Substitutions in a minibinder against a pyruvate/ketoisovalerate oxidoreductase domain

Our starting design was a 68-residue minibinder that laid its first strand alongside a strand of the target, with two helices adding contacts nearby. The target was a pyruvate/ketoisovalerate oxidoreductase catalytic domain-containing protein from Thermodesulfobacteriota.

Here is the target sequence: MAEYQDVIMAGFGGQGVMLIGNLLAQAGMEQGLEVSFIPVYGAEMRGGTANCTVVLDSHPIGSPLVREPLSTIVLNEPSLDKFQPRLRAGGVQIVNASLVSQGLLDAGLRSVYIPANDMAHELGNVKLANMVALGAWLKATGALPLRAVQEALRRVVSAHYAKLIPVNAQALEAGYNFA

And here is the starting binder: GETFIFQFSKKGAIFTPKYTEEELEFLKKSPLRKEPLDTLRFMLNVVETENLSEEAAEKIKEAIKRVE

Folding the sequences together gives this model.
């Protein structure tokens, strides 16, 4: 479990960016960490994109604002364009290979180039791509145990959708094992 | 920009609204308002289940009413 981690997660609206942000935040608290969660819903949503920032820290968080994140999860090309330039030197980006051309990646950055939509489709539902990407992020950063995030699903998925918890846990594991 | 800042742990919670009146009116009329509502309800559930802060819960409830 890392002492400090931050991540900016970004994609199209409807790709479940806020859900994986909620899940990571919930899991972080359940592991005894201090958590900061900042979603963006304003003018950025007019362009069809959404993003959020999660900070996890074993100590009190002094500033929740992250201008140069240690890590990112980018699910589409507009999100890569926006957040790749902000990634801290030595940081890691999880990039959805299904929607982002490899030639756009900055070779000076560490990238986990994962076909999240294709992997989610193999599990039966392309909407699981957000969980695949989060799983890869967990492996790459070591921020939280995979099982801790899988167990937190019960707290972020409504009772109406509880039957989908197992396949979401599988998607997290698939991304984790890919990375 | 930022819609709100939610800071929490098992010891407590702070909810800091960052939205303007114009942003709230946009969200209220948007077909996408379900997403910010779901996020606010998630945060309220975190605060209430763990009894983290009456003040944070009150501010989150107020934000929900402004978007509903």
């Amino acid at each position: 479990m890392a002492e400090y981690q931050d991540v900016i997660m970004a994609g199209f609206g409807g790709q479940g960016v806020m859900l994986i942000g909620n899940l990571l935040a919930q899991a972080g608290m359940e592991q005894g960490l201090e958590v900061s969660f900042i979603p963006v819903y304003g003018a950025e949503m007019r362009g069809g994109t959404a993003n959020c920032t999660v900070v996890l820290d074993s100590h009190p968080i002094g500033s929740p604002l992250v201008r140069e994140p240690l890590s990112t999860i980018v699910l589409n090309e507009p999100s890569l364009d926006k957040f790749q330039p902000r990634l801290r030197a030595g940081g890691v980006q999880i990039v959805n290979a299904s929607l982002v051309s490899q030639g756009l990646l900055d070779a000076g950055l560490r990238s986990v180039y994962i076909p999240a939509n294709d992997m989610a489709h193999e599990l039966g539902n392309v909407k699981l791509a957000n969980m695949v990407a989060l799983g890869a992020w967990l492996k790459a950063t070591g921020a939280l145990p995979l099982r801790a995030v899988q167990e937190a699903l019960r707290r972020v998925v409504s009772a109406h959708y509880a039957k989908l918890i197992p396949v979401n846990a599988q998607a997290l594991e698939a991304g984790y094992n890919f990375a | 920009g930022e819609t709100f800042i939610f800071q929490f742990s098992k010891k407590g919670a702070i909810f800091t609204p960052k939205y303007t009146e114009e942003e709230l009116e946009f969200l209220k009329k948007s077909p996408l308002r379900k997403e910010p509502l779901d996020t606010l309800r998630f945060m309220l559930n975190v605060v209430e289940t763990e009894n983290l802060s009456e003040e944070a819960a009150e501010k989150i409830k107020e934000a929900i009413k402004r978007v509903e």

Along the paired strands, binder Thr3, Phe6 and Phe8 made backbone hydrogen bonds with target Pro39, Phe37 and Val35. Binder Leu27, Pro36 and Thr39 gathered around target Tyr41, while binder Phe8, Lys10, Val46 and Glu50 met target Met29. Each mutant was compared with the parent, meaning the best design up to that point. All structures and effects on binding were computed rather than measured.

With Q7V installed, the design was predicted to be a far inferior binder. Gln7, in the binder's strand, had only grazed target Val35, Ser36, Ile61 and Pro64. Valine settled against Ser36, and binder Glu50 lost touch with target Met29. Perhaps the longer, polar glutamine suited this spot better, though such light contacts hardly explain so large a drop.

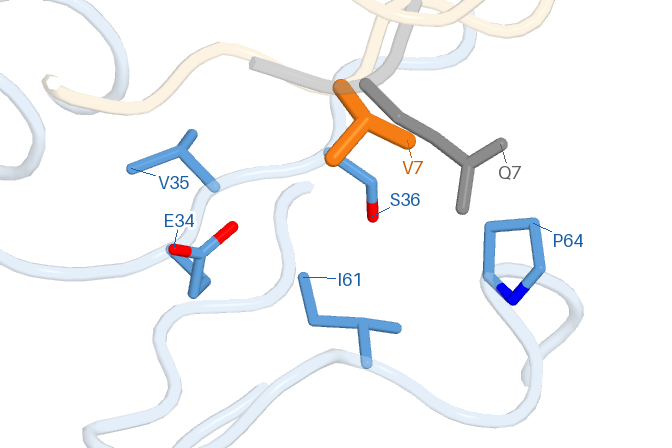
Q7V near target Val35, Ser36, Ile61 and Pro64, with the old side chain in gray, the new one in orange and the target's residues in blue. Throughout, dashed lines are the polar contacts of just the one model drawn; the discussion ignores those that don't recur across predictions.

The sequence containing T3V bound the target more loosely in the model. Thr3, early in the strand, had hydrogen-bonded to the backbones of target Pro39 and Tyr41. Valine still leaned on Tyr41 but made neither bond. The two side chains are nearly the same shape, so the missing hydroxyl was the likely cause.

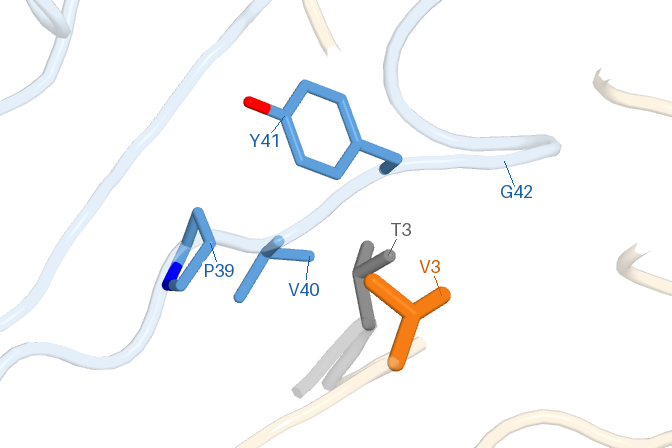
T3V beside target Pro39, Val40, Tyr41 and Gly42.

For the F4L mutant, the predicted strength of binding shrank sharply. Leucine touched target Pro39 as phenylalanine had, and binder Gln7 gained contact with target Ser36. However, binder Glu2 left target Ile38, and binder Thr3 lost its backbone pairing with Pro39 and its packing against target Tyr41. The ring may have helped seat this end of the strand.

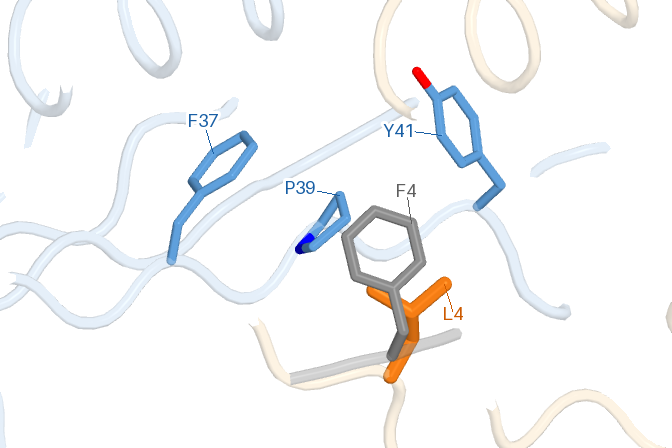
F4L with target Phe37, Pro39 and Tyr41.

Engineered into the parent, F6V greatly loosened computed binding. This mid-strand position kept its backbone hydrogen bond with target Phe37, so the contacts offered no explanation. One possibility is that the much smaller valine left a gap where the ring had supported the interface or the binder's own fold.

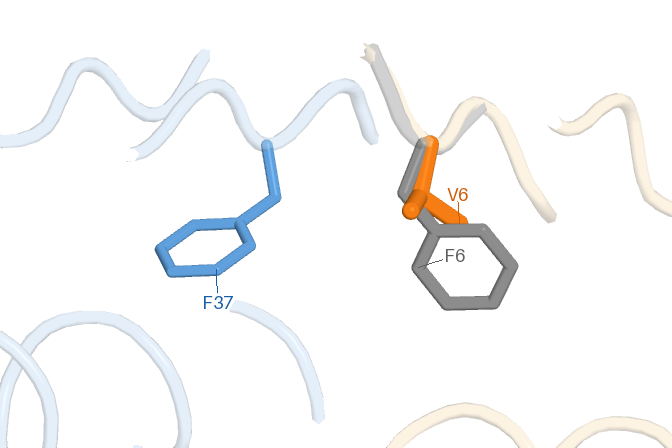
F6V opposite target Phe37.

Consider F6S, at the same position. Relative to the parent, predicted affinity was greatly lowered. Phe6 had paired with target Phe37, but the serine mutant could not be placed reliably on the target, so its contacts are unknown. As with valine, the loss of a large nonpolar ring was a plausible cause.

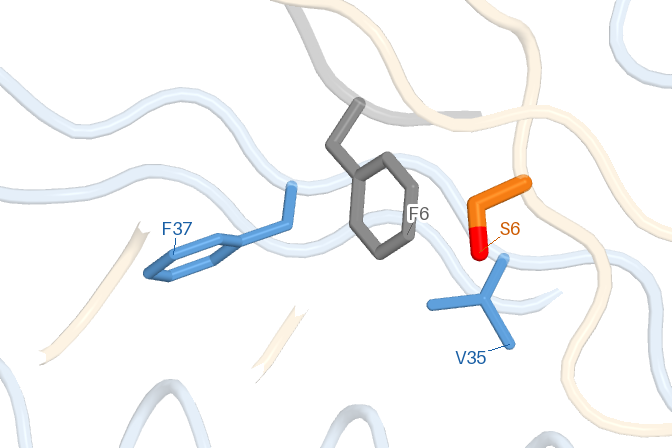
F6S laid onto the parent's pose, with target Val35 and Phe37.

P36A was a predicted gain for binding, and this mutant became the parent. In the second helix, alanine rested against target Tyr41 as proline had. New contacts appeared between binder Glu35 and target Met18, and between binder Glu2 and target Leu65. Proline restricts the backbone and lacks an amide hydrogen, so alanine may have let the helix sit more comfortably.

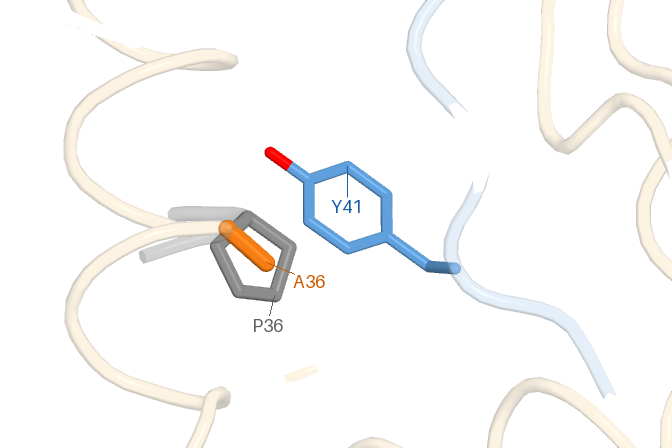
P36A next to target Tyr41.

With F42Y installed, the design was predicted to be about equivalent to its new parent. The ring, on the second helix, still lay against target Asn22, Gln26 and Val156. Tyrosine added a hydrogen bond to Gln26, and binder Glu50 formed a salt bridge with target Arg155. Such polar bonds may only have repaid the cost of displacing water. Phe42 stayed.

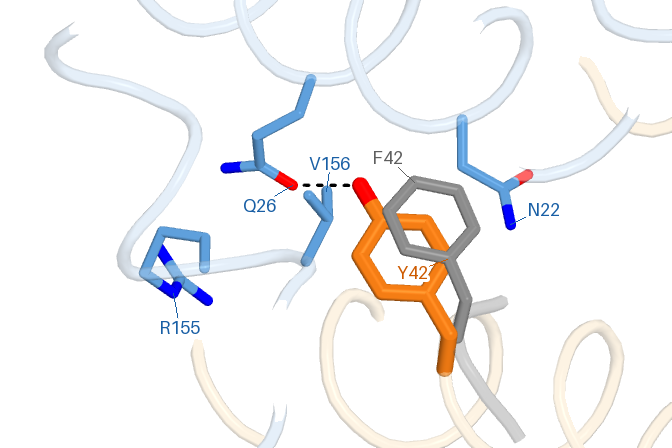
F42Y among target Asn22, Gln26, Arg155 and Val156.

The sequence containing F26V bound with roughly unchanged tightness in the model and was not kept. Phe26, in the first helix, had leaned on target Arg46, whereas valine met target Ala43. Binder Thr3 also lost its hydrogen bond to the backbone of target Tyr41. The contact between ring and arginine was apparently dispensable.

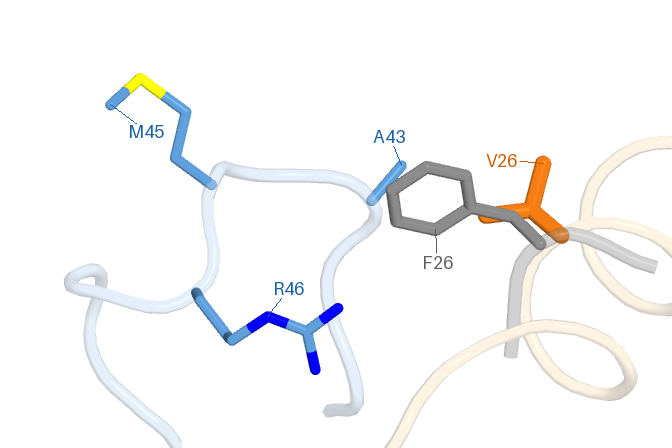
F26V near target Ala43, Met45 and Arg46.

For the F6Y mutant, the computed strength of binding shrank. The backbone bond to target Phe37 remained, while binder Glu50 traded its contact with target Met29 for a salt bridge with target Arg155. The penalty was milder than valine or serine had incurred in the earlier parent, suggesting that an aromatic ring mattered here and that an added hydroxyl fitted poorly.

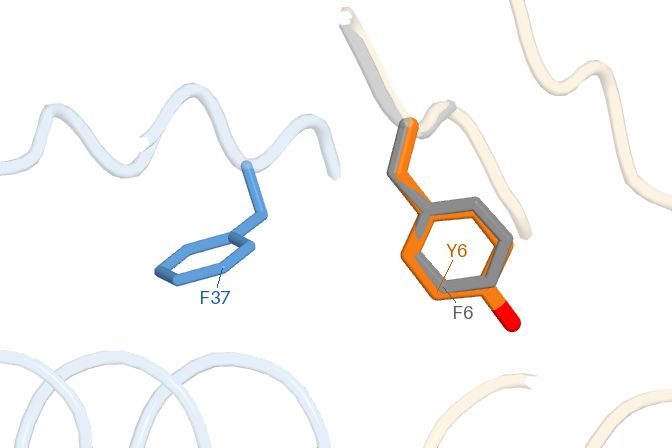
F6Y opposite target Phe37.

Introduced into the parent, F26S roughly preserved predicted binding. Serine only brushed target Ala43, where phenylalanine had reached target Arg46. Contacts shifted elsewhere: among other changes, binder Phe4 came away from target Pro39 and binder Thr39 moved against it. With both valine and serine tolerated, position 26 seemed peripheral. The parent was retained.

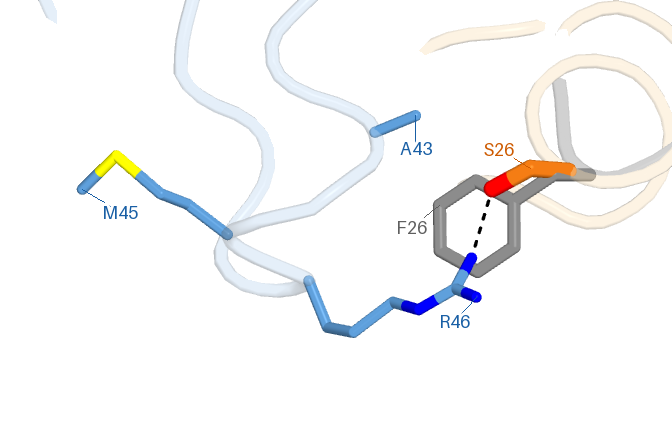
F26S near target Ala43, Met45 and Arg46.

Now consider E50W. Modelled affinity was neither appreciably raised nor lowered, and the parent stood. Glu50, late in the second helix, had touched target Met29, and tryptophan did the same. An aromatic ring is often a good partner for methionine, but here the extra bulk found no new target residue.

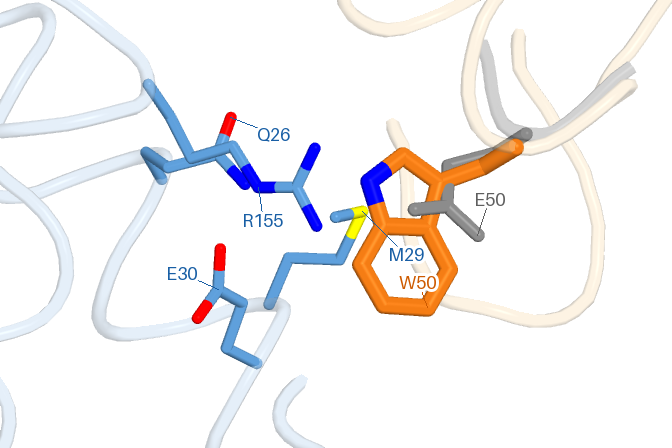
E50W with target Gln26, Met29, Glu30 and Arg155.

S9W was a large predicted loss for binding. At the end of the binder's strand, serine and tryptophan both lay against target Glu34, but in the mutant the neighbouring Lys10 no longer rested on target Glu30. The bulky ring may have crowded this corner and displaced the loop that follows.

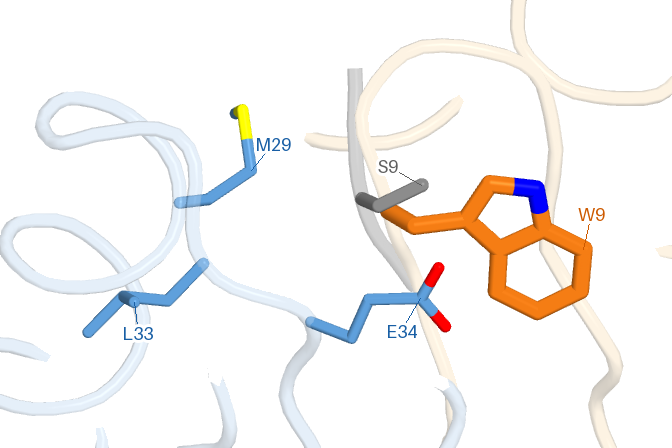
S9W beside target Met29, Leu33 and Glu34.

With K10I installed, the design was expected to be a much poorer binder. Lys10, in that loop, had stretched along target Met29 and Glu30. The mutant's position on the target was too uncertain to read contacts from. A flexible, positive side chain plausibly suited the nearby glutamate better than a branched, nonpolar one, and isoleucine may also have strained the loop.

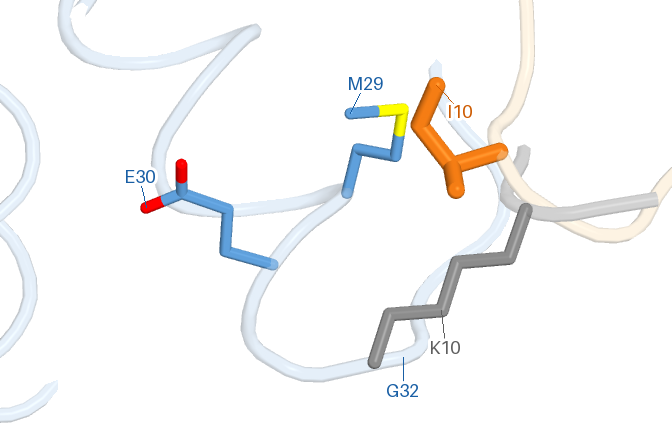
K10I laid onto the parent's pose, with target Met29, Glu30 and Gly32.

The sequence containing E50F was computed to bind about as tightly as the parent, which kept its place. Phenylalanine took over the glutamate's contact with target Met29, while binder Val46 lost its own. Together with the tryptophan mutant, this suggested that position 50 neither needed its charge nor profited from a ring.

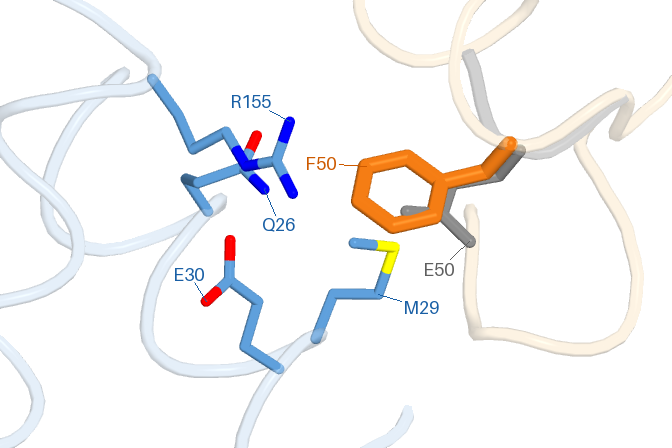
E50F with target Gln26, Met29, Glu30 and Arg155.

For the L32H mutant, the predicted strength of binding persisted at about the same level. Leu32, early in the second helix, had touched target Met45. Histidine met target Tyr41 instead, and binder Thr3 lost its hydrogen bond to that residue's backbone. The changes may have offset one another, and leucine was kept.

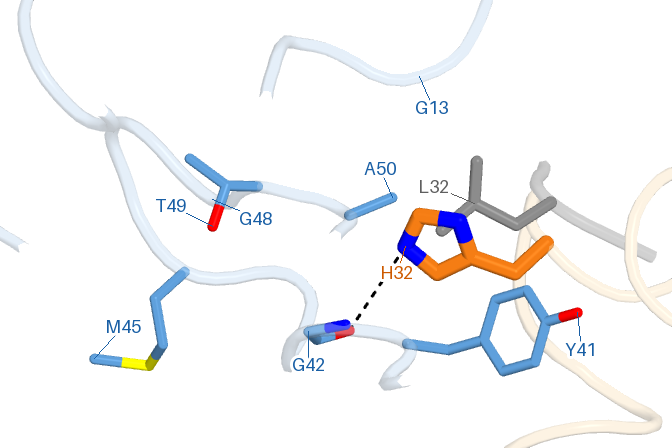
L32H amid target Tyr41, Gly42, Met45 and Gly48.

Engineered into the parent, E2V tightened predicted binding and was carried forward with P36A. Glu2 had lain against target Ile38 and Leu65, whereas Val2 made a backbone hydrogen bond with target Tyr41. Binder Thr3 gave up its contacts with Tyr41 for target Val40, the backbone pairing with target Pro39 passed from Thr3 to Phe4, and binder Phe6 now nestled against target Phe37. Valine favors strand conformations, so it may have helped by realigning and extending the pairing.

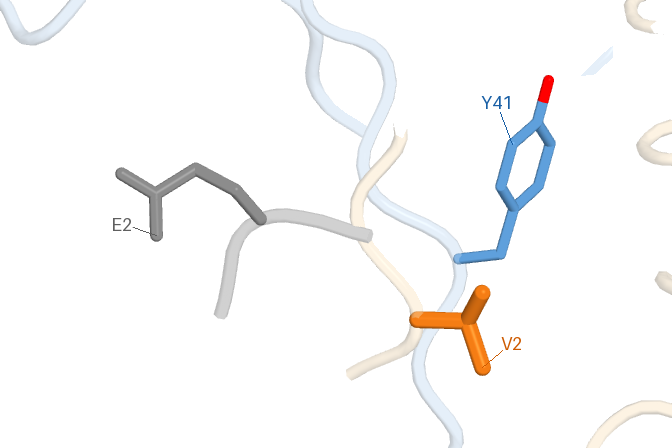
E2V beside target Tyr41, with the old binder laid onto the new pose.

Next, consider L27H. Relative to this new parent, computed affinity was sharply lowered. Histidine, in the first helix, still touched target Tyr41 as leucine had. Some contacts formed elsewhere, but binder Phe4 lost its backbone bond with target Pro39, Phe6 came away from that proline, and Lys10 lost its hydrogen bond to target Glu30. A polar ring in place of leucine may have disturbed the packing around Tyr41 and, through it, the strand.

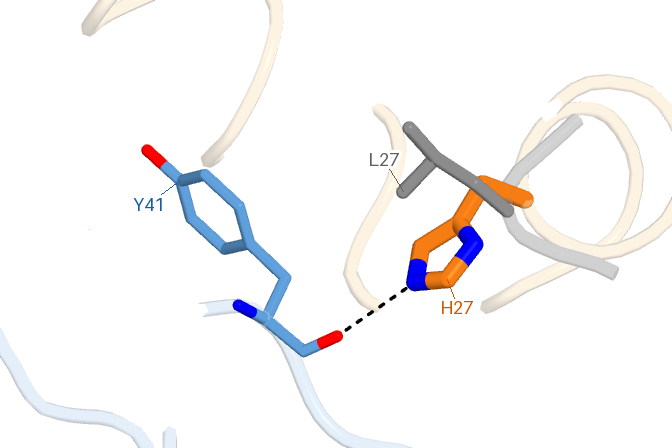
L27H next to target Tyr41.

V46L was essentially binding-neutral in the prediction and was not adopted. Leucine, in the second helix, kept valine's contact with target Met29. Binder Met43 and Glu50 gained contacts with target Phe37 and Met29 respectively, while binder Lys10 lost its hydrogen bond to the backbone of target Glu30. There seemed to be room for a larger aliphatic group, but no net reward.

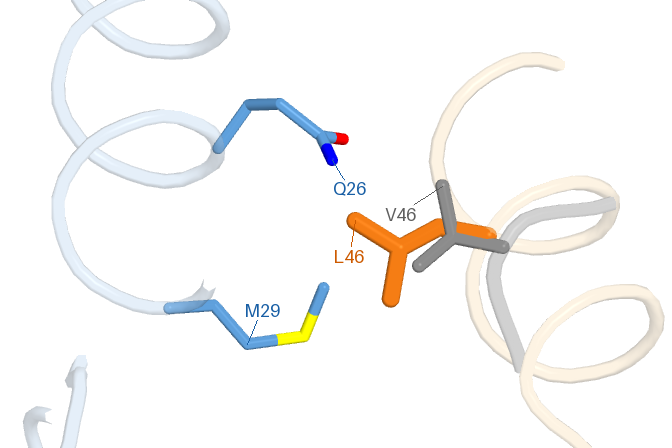
V46L near target Gln26 and Met29.

The best design overall carried P36A and E2V. It was predicted to bind far better than the starting design, and its interface was modelled with confidence.

Here is its sequence: GVTFIFQFSKKGAIFTPKYTEEELEFLKKSPLRKEALDTLRFMLNVVETENLSEEAAEKIKEAIKRVE

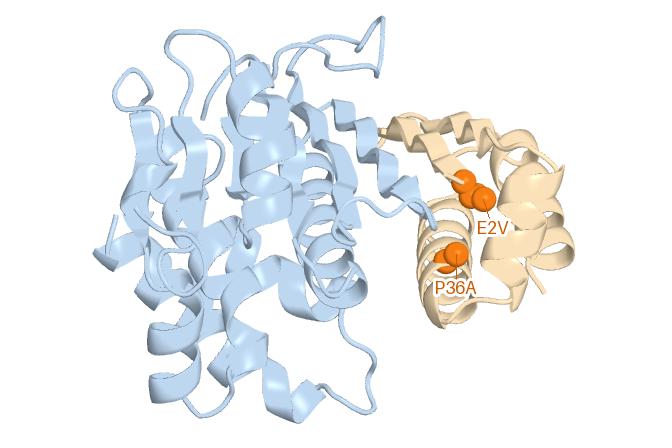
The whole final complex, with the target in pale blue, the binder in pale orange and the side chains changed by E2V and P36A as orange spheres.

So what did this target want from a binder? The predictions favored a strand paired along the target's own, with binder positions 2, 4, 6 and 8 bonding to the backbones of target Tyr41, Pro39, Phe37 and Val35. On that strand they preferred valine to glutamate at 2, phenylalanine at 4 and 6, glutamine to valine at 7, and a small serine at 9, followed by lysine at 10 beside target Glu30. Threonine was preferred to valine at 3, although that comparison came before the strand realigned.

In the binder's helices, the predictions favored nonpolar side chains against target Tyr41, with leucine at 27 and alanine at 36. Either phenylalanine or tyrosine served at 42, and either valine or leucine at 46, while positions 26, 32 and 50 tolerated the substitutions tried without benefit. They argued against shrinking the rings at 4 and 6, adding a hydroxyl at 6, or placing tryptophan at 9, isoleucine at 10, histidine at 27 or proline at 36.